# Reviewing a minibinder against NusB

Target, the transcription antitermination protein NusB from Rhodospirillales: MSSSSSKDPLPKRRAVARLMAVQALYQIQVADQTVDEVLAQHLAGPLRLDEDDADADIAAPDREHLVAVVRDASGKSADIDVMISKCLSSGWELERIEPLLRAILQAGVAELCMGKKDLPPKAVISEYTDIARSFYDGPEVGLVNAVLDRLAKTLHDGKIG

Starting design, a 68-residue minibinder: DRRRRRRKEELRELIEVLKRFWYRLIKVIMRRRKNGGSDDDDEEHRELVPIVFELIERIVEVFEEIKQ

This is the structural model for those sequences.
């Protein structure tokens, strides 16, 4: 039985979920594994690890959020890739983007498309930009921010129009 | 066949190693958000990011070899 704390605040549990979702989407992309296999690994991993494990310090993810992001990003991957491609600045091609950066973009797009009221677009964009900043020191951070910002504006205009 | 099965097993092993470093990196990232980036957390982050990228590059190489 896992004794992971469900008392962590929702934003912290969602931040962990986003980071796990990025790794899961990367893994699906490069390992020829199914969504169900990868999710089972992540949901069994740190939440099921020995209480004495170093990973015991990691807050439990928002499990529903993790599953939703990974399933939506994977299930809509062709549509999401088209959306990313339309939002890319000159000089970027989706086919040349590193798998990790692509996973960050895919997760961010999937989360923006959910349109949940407790997931404001500016907060979603900020969270995935911060994830990119954890890995990159170059133009990749600006790319994530710009692509997600353009997409959020497109989704907002479509809702208004 | 047998070489392809060995590559797939290597890929699985590399992904498990990556996941362990990824979870350590999550811990460091969340601590840095909470603590505002202490020197110890910043140093651990600087150590972990290159390791994660090296694993990512190796995984991509093995995956591409399997596809051939």
């Amino acid at each position: 039985m896992s004794s992971s704390s469900s008392k962590d605040p929702l934003p912290k549990r969602r931040a962990v979920a986003r980071l796990m979702a990025v790794q899961a989407l990367y893994q699906i992309q490069v390992a020829d594994q199914t969504v169900d296999e990868v999710l089972a690994q992540h949901l069994a991993g740190p939440l099921r690890l020995d209480e004495d494990d170093a990973d015991a310090d990691i807050a439990a993810p928002d499990r529903e959020h993790l599953v939703a992001v990974v399933r939506d990003a994977s299930g809509k991957s062709a549509d999401i890739d088209v959306m990313i491609s339309k939002c890319l600045s000159s000089g970027w091609e989706l086919e040349r983007i590193e798998p990790l950066l692509r996973a960050i973009l895919q997760a961010g797009v999937a989360e923006l498309c959910m349109g949940k009221k407790d997931l404001p677009p500016k907060a979603v964009i900020s969270e995935y930009t911060d994830i990119a900043r954890s890995f990159y020191d170059g133009p990749e951070v600006g790319l994530v921010n710009a692509v997600l910002d353009r997409l959020a504006k497109t989704l907002h205009d479509g809702k208004i129009g | 066949d047998r070489r392809r099965r060995r590559r797939k097993e290597e890929l699985r092993e590399l992904i498990e190693v990556l996941k362990r470093f990824w979870y350590r990196l999550i811990k460091v990232i969340m601590r840095r958000r909470k603590n505002g980036g202490s020197d110890d957390d910043d140093e651990e982050h600087r150590e972990l990011v290159p390791i994660v990228f090296e694993l990512i590059e190796r995984i991509v190489e093995v995956f591409e070899e399997i596809k051939q």

The site is largely helical. It includes a stretch of the target from K12 to A31, the region around Q41, a loop extending to I58, and a patch formed by L100, S134, F135 and Y136, with E127 nearby. The binder meets it with two helices, and helix 1 supplies most of the contacts. All structures and binding effects described here come from computation, and none has been measured in a laboratory.

Each mutant makes one substitution in the best design so far and is compared with that design.

## 1. I15L

Binder I15, in helix 1, rests against target Q27 and A31. With leucine there, predicted binding is about the same, so I15 stays. Leucine reaches the same target residues, which suggests that either branching pattern suits a hydrophobic side chain of this size. Elsewhere, binder K27 gains a salt bridge with target D53, and binder I56 loses its backbone hydrogen bond to target Y26.

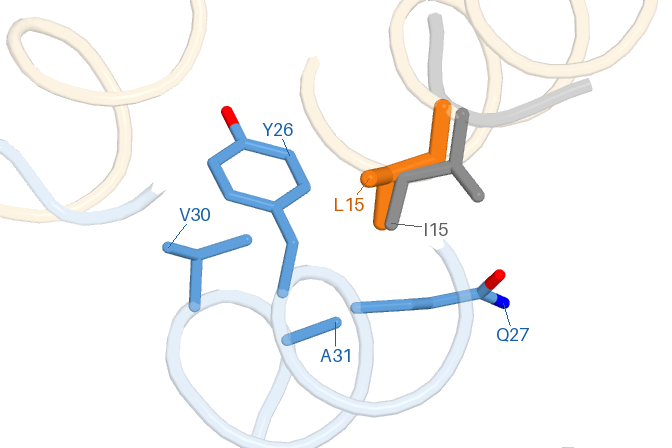
I15L beside target Y26, Q27, V30 and A31, with the old side chain gray, the new one orange and target residues blue. Throughout, dashed lines are the polar contacts of just the one model drawn; the text goes by what most predictions agree on, which may be fewer bonds.

## 2. L18W

L18, a turn further along helix 1, lies against target Y26. The tryptophan mutant is predicted to bind more weakly and is set aside. It cannot be placed reliably on the target, so its contacts are unknown. The broad indole ring may need more room than is available beside Y26.

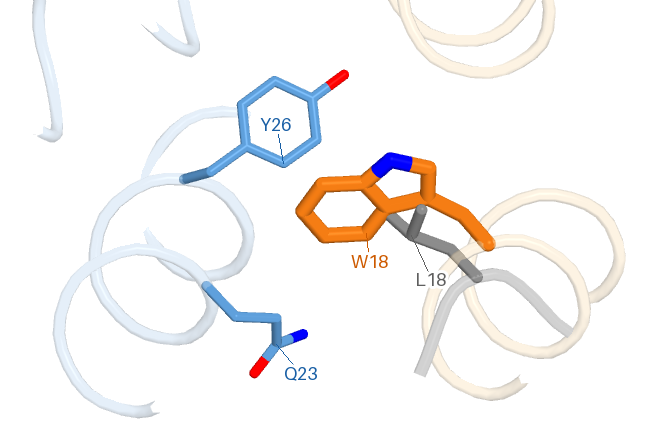
L18W with target Q23 and Y26.

## 3. R24K

Binder R24, in helix 1, has no consistent contact with the target. Changing it to lysine leaves predicted binding essentially unchanged, and arginine is retained. The lysine only grazes target L49. Exchanging one long, positive side chain for another probably matters little at such a loosely engaged position.

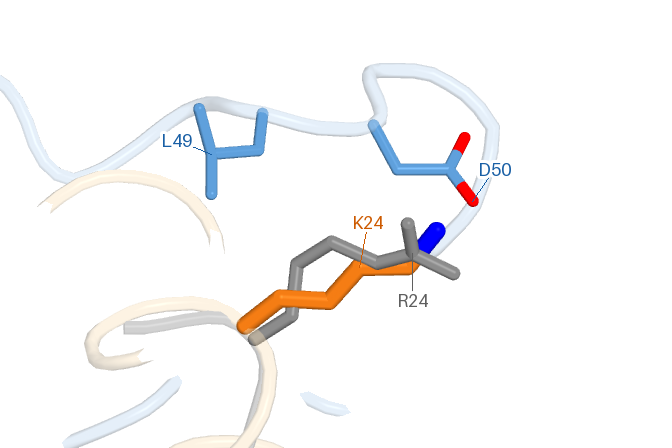
R24K near target L49 and D50.

## 4. R33E

In helix 1, binder R33 forms a salt bridge with target E127. Glutamate makes the design a poorer predicted binder, so R33 remains. The mutant has no dependable modelled position on the target. Glutamate cannot pair with another acidic side chain, and losing that pairing is the likely cost.

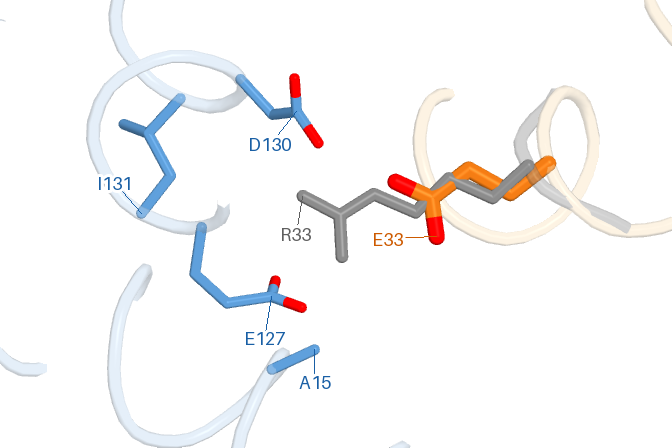
R33E with target A15, E127, D130 and I131.

## 5. W22A

Binder W22, in helix 1, nestles among target V22, Q23, L100 and F135 and hydrogen-bonds to the backbone of target L19. Cut back to alanine, the design is predicted to bind worse, and the substitution is dropped. How this mutant sits is uncertain. A methyl group can replace neither the indole's nonpolar surface nor its hydrogen-bond donor, so W22 probably serves as an anchor.

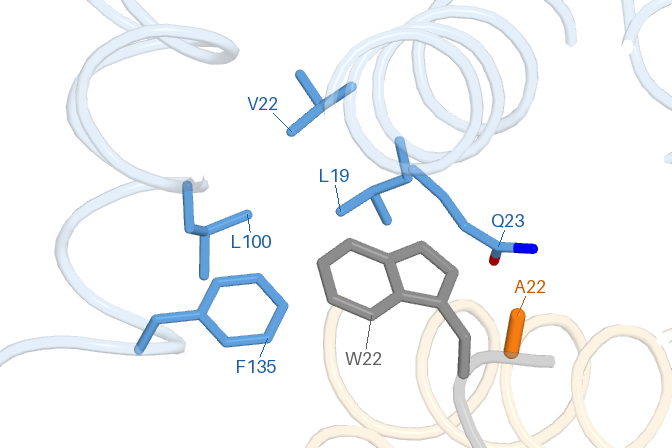
W22A among target L19, V22, Q23, L100 and F135.

## 6. L25W

L25, in the binder's first helix, leans on target F135. Tryptophan here gives a poorer predicted binder, and leucine is kept. No trustworthy arrangement of the complex emerges. The larger ring may crowd F135 or the binder's own neighboring side chains.

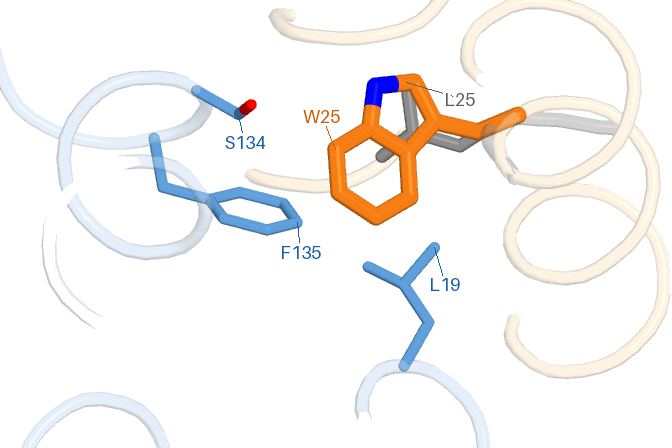
L25W beside target L19, S134 and F135.

## 7. I26V

Binder I26, in helix 1, touches target V16 and L19. The valine mutant is predicted to bind about as well and is not carried forward. Valine keeps L19 and meets target I58 in place of V16. Binder Y23 also gains contact with target L49, while binder I59 loses target Y26. A slightly smaller branched side chain seems adequate on this nonpolar surface.

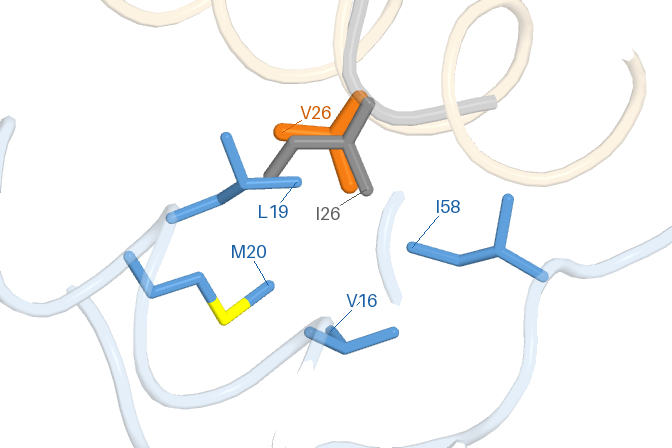
I26V with target V16, L19, M20 and I58.

## 8. E16M

Binder E16, in helix 1, only brushes target Q41. Methionine makes no appreciable difference to predicted binding, so E16 stays. The new side chain finds no lasting partner on the target. Added hydrophobicity presumably offers little where there is no surface to bury it against.

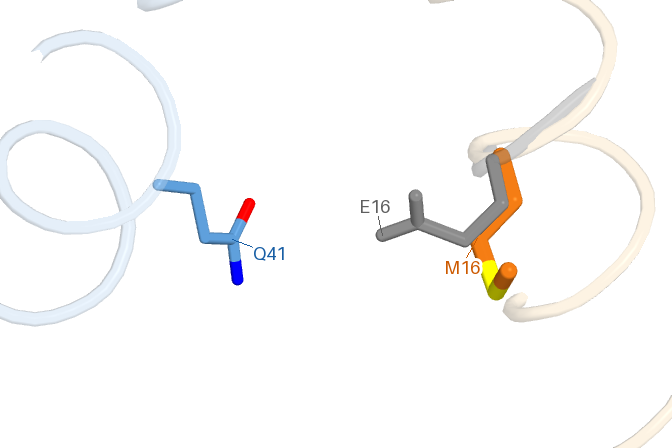
E16M near target Q41.

## 9. K34D

K34, late in the binder's first helix, makes no regular contact with the target. With aspartate in its place, the design is predicted to bind more tightly and becomes the best design so far. D34 forms a salt bridge with target K12, while binder I56 loses its backbone hydrogen bond to target Y26. The benefit could come from the new charge pair, from removing a positive charge near K12, or both; this substitution cannot separate them.

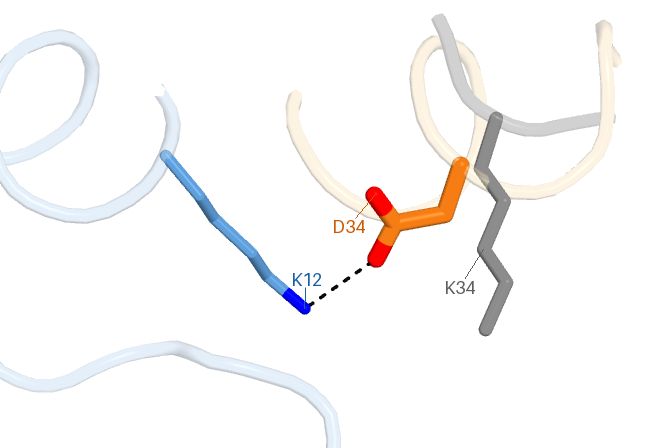
K34D beside target K12.

## 10. L18M

Binder L18 contacts target Y26, and here it becomes methionine. Predicted binding holds level, and leucine is retained. Methionine also lies against Y26. Elsewhere, binder K27 picks up target L49 and binder I26 loses target V16. Taken with L18W, this suggests that the position accepts a medium-sized hydrophobic side chain more readily than a bulky ring.

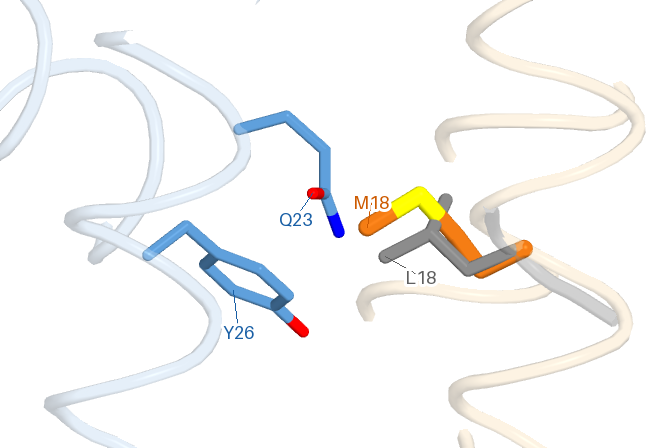
L18M with target Q23 and Y26.

## 11. I29P

Binder I29 sits within helix 1, against target L19 and S134. The proline mutant is predicted to bind far more weakly and is discarded. Its placement on the target is unresolved. Proline lacks the backbone NH needed for helical hydrogen bonding, so it probably distorts the main binding helix as well as removing isoleucine's contacts.

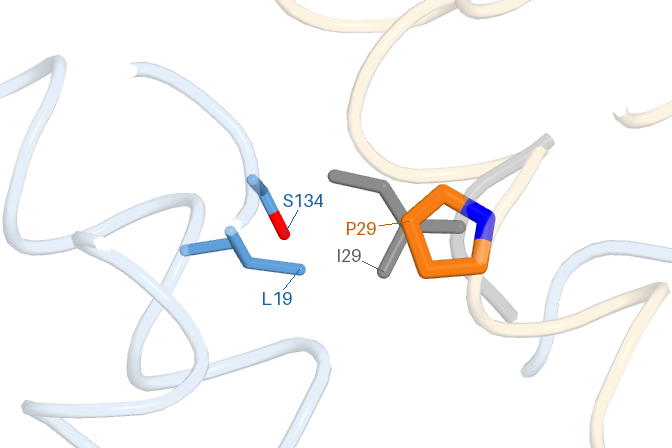
I29P laid onto the earlier design's pose, with target L19 and S134.

## 12. D34S

Binder D34 pairs with target K12 through a salt bridge. Serine in its place is predicted to bind worse, so aspartate stays. S34 still hydrogen-bonds to K12. Binder Y23 gains target L49, and binder K27 switches its salt bridge from target D55 to D53. Serine offers no charge and is also a modest helix former, a combination that may explain the decline, though the contacts alone do not settle it.

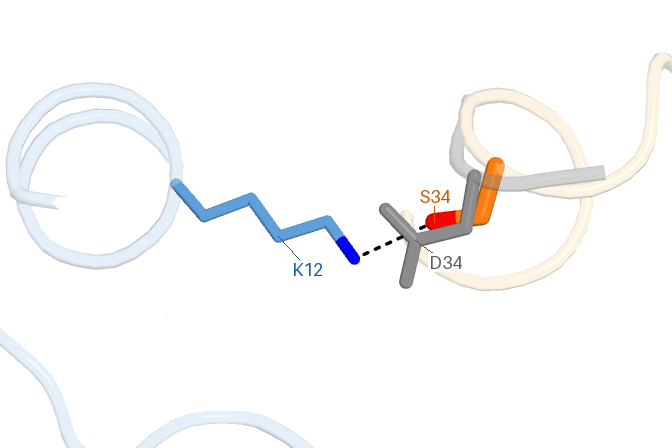
D34S beside target K12.

## 13. K19R

Binder K19, in helix 1, touches target Q23 and hydrogen-bonds to target Q41. The arginine mutant is a better predicted binder and takes over as the best design so far, now carrying D34 and R19.

R19 hydrogen-bonds to the backbone of Q41 and lies along Q41 and target L47. Its longer reach and flat guanidinium group may suit both polar bonding and surface contact here. Other shifts could contribute: binder Y23 gains target I58, and binder K27 trades target D55 for D53 and bonds to the backbone of target A56. Binder I26 loses target V16.

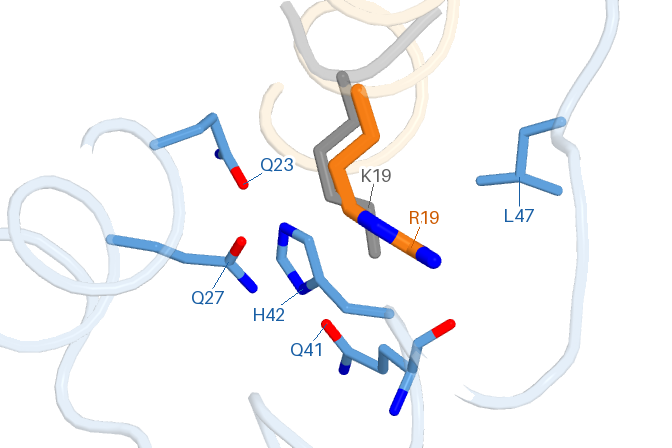
K19R with target Q23, Q27, Q41, H42 and L47.

## 14. R33A

Binder R33, still salt-bridged to target E127, is shortened to alanine. This mutant is predicted to bind far worse, and arginine is kept. A33 has no stable contact with the target. Binder Y23 moves from target I58 to H42, forming a hydrogen bond there, and binder K27 loses its links to target D53 and A56. Since both neutral and acidic replacements fare poorly, the long, positive side chain reaching E127 is probably what matters.

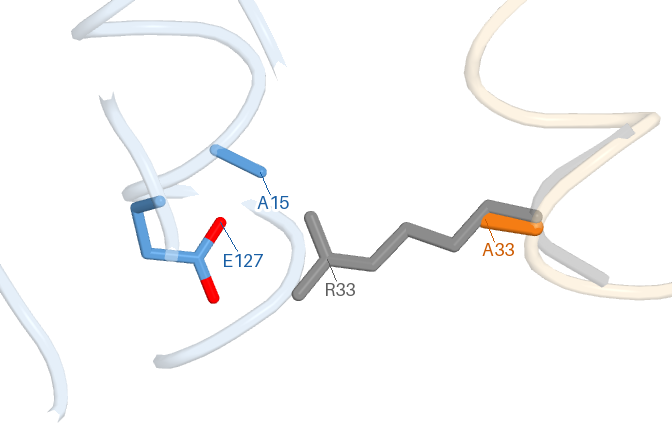
R33A with target A15 and E127.

## 15. I56M

Binder I56, in helix 2, contacts target Y26 and L100, and in the current model its backbone again hydrogen-bonds to Y26. Methionine yields a design predicted to bind more tightly. It joins R19 and D34 in the best design so far.

M56 touches the same target residues without the backbone bond, and binder K27 loses its bond to the backbone of target A56. No new contact explains the gain. A flexible, unbranched side chain may simply fit between Y26 and L100 more comfortably.

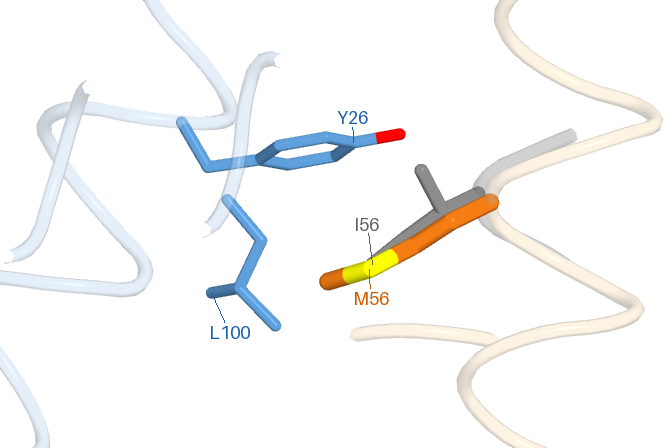
I56M with target Y26 and L100.

## 16. M56F

Binder M56, lying against target Y26 and L100, is changed to phenylalanine. The result is a poorer predicted binder, so methionine remains. F56 keeps the same partners, and the contacts give no clear reason. With isoleucine and phenylalanine both behind methionine, this spot may reward flexibility over branching or aromatic bulk.

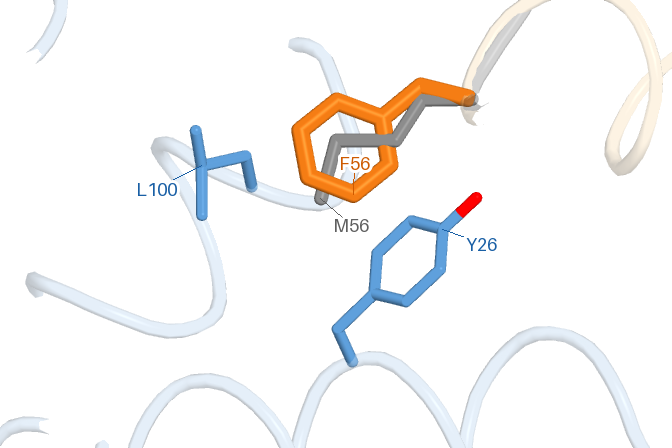
M56F with target Y26 and L100.

## 17. K67R

K67, at the end of the binder's second helix, has no persistent target contact. The design is predicted to bind much the same with arginine, and lysine stays. R67 does not engage the target either, so a neutral result makes sense for a substitution that preserves charge away from the interface.

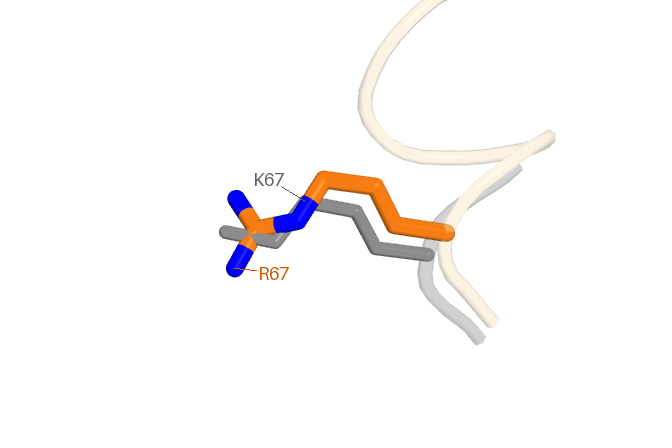
K67R, with no target residue close enough to be drawn.

## 18. F53A

Binder F53, in helix 2, covers target L100, F135 and Y136. Reducing it to alanine leaves predicted binding roughly where it was, and the substitution is not adopted.

A53 no longer holds any of those contacts. Meanwhile, binder Y23 leaves target I58, meets M20 and hydrogen-bonds to H42. Binder I26 regains target V16, and binder I15 loses target A31. These adjustments may compensate, or the ring may contribute less than its contacts imply.

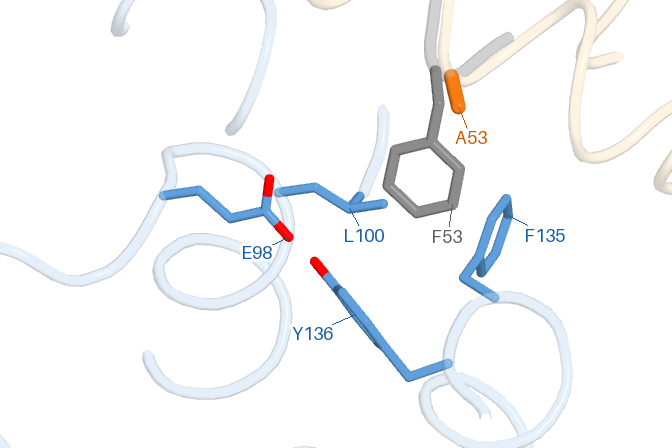
F53A with target E98, L100, F135 and Y136.

## 19. D34A

Binder D34, the salt-bridge partner of target K12, is replaced by alanine. Predicted binding is about equal, and D34 is retained. A34 makes no sustained target contact, so the bridge appears dispensable in this design. The earlier gain may owe something to removing lysine, and alanine's strong helix preference may let it do better than serine. That remains tentative, because serine was tried before R19 and M56 were present.

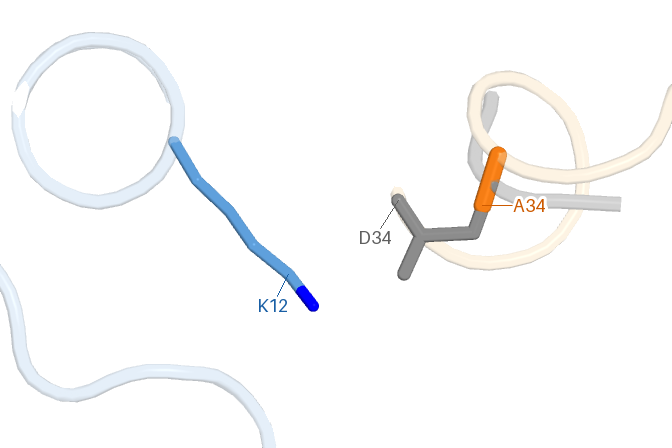
D34A beside target K12.

## The best design

The best design overall combines K19R, K34D and I56M and is predicted to bind far more tightly than the start, with a confidently modelled interface.

Final sequence: DRRRRRRKEELRELIEVLRRFWYRLIKVIMRRRDNGGSDDDDEEHRELVPIVFELMERIVEVFEEIKQ

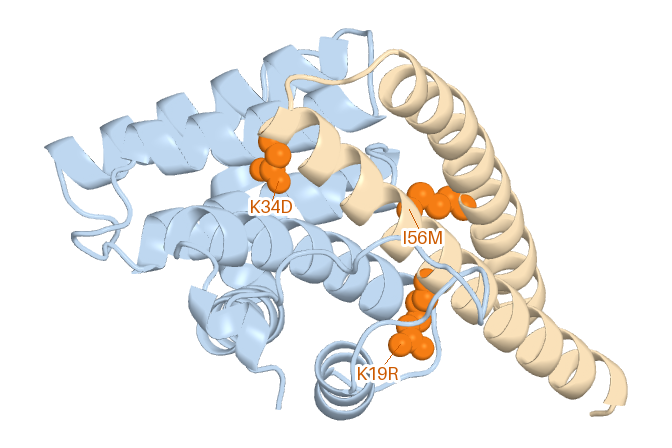
The whole final complex, with the target pale blue, the binder pale orange and side chains that differ from the start shown as orange spheres.

## What this target wants from a binder

The predictions favor an unbroken first helix with a hydrophobic face. Binder W22 appears to anchor it, touching target V22, Q23, L100 and F135 and bonding to the backbone of L19. Around it, medium-sized nonpolar side chains suit binder position 18 against target Y26, position 25 against F135, and position 29 against L19 and S134. There is some latitude: leucine serves at binder position 15, methionine at 18 and valine at 26.

Among the polar positions, the predictions favor arginine at binder position 33, paired with target E127, and arginine over lysine at 19, beside target Q41 and L47. At binder position 34, near target K12, aspartate is preferred to lysine or serine, although alanine does about as well.

On helix 2, methionine is the favored choice at position 56, against target Y26 and L100. Binder F53 can be trimmed with little predicted effect, and the substitutions tried at 16, 24 and 67 change little. Binder Y23, K27, M30, H45, I59 and F63 also contact the target, but their importance is untested.

The predictions argue against tryptophan at binder positions 18 and 25, phenylalanine at 56 and shrinking W22 to alanine. They also disfavor glutamate at 33, and the largest predicted losses come from alanine at 33 and proline at 29.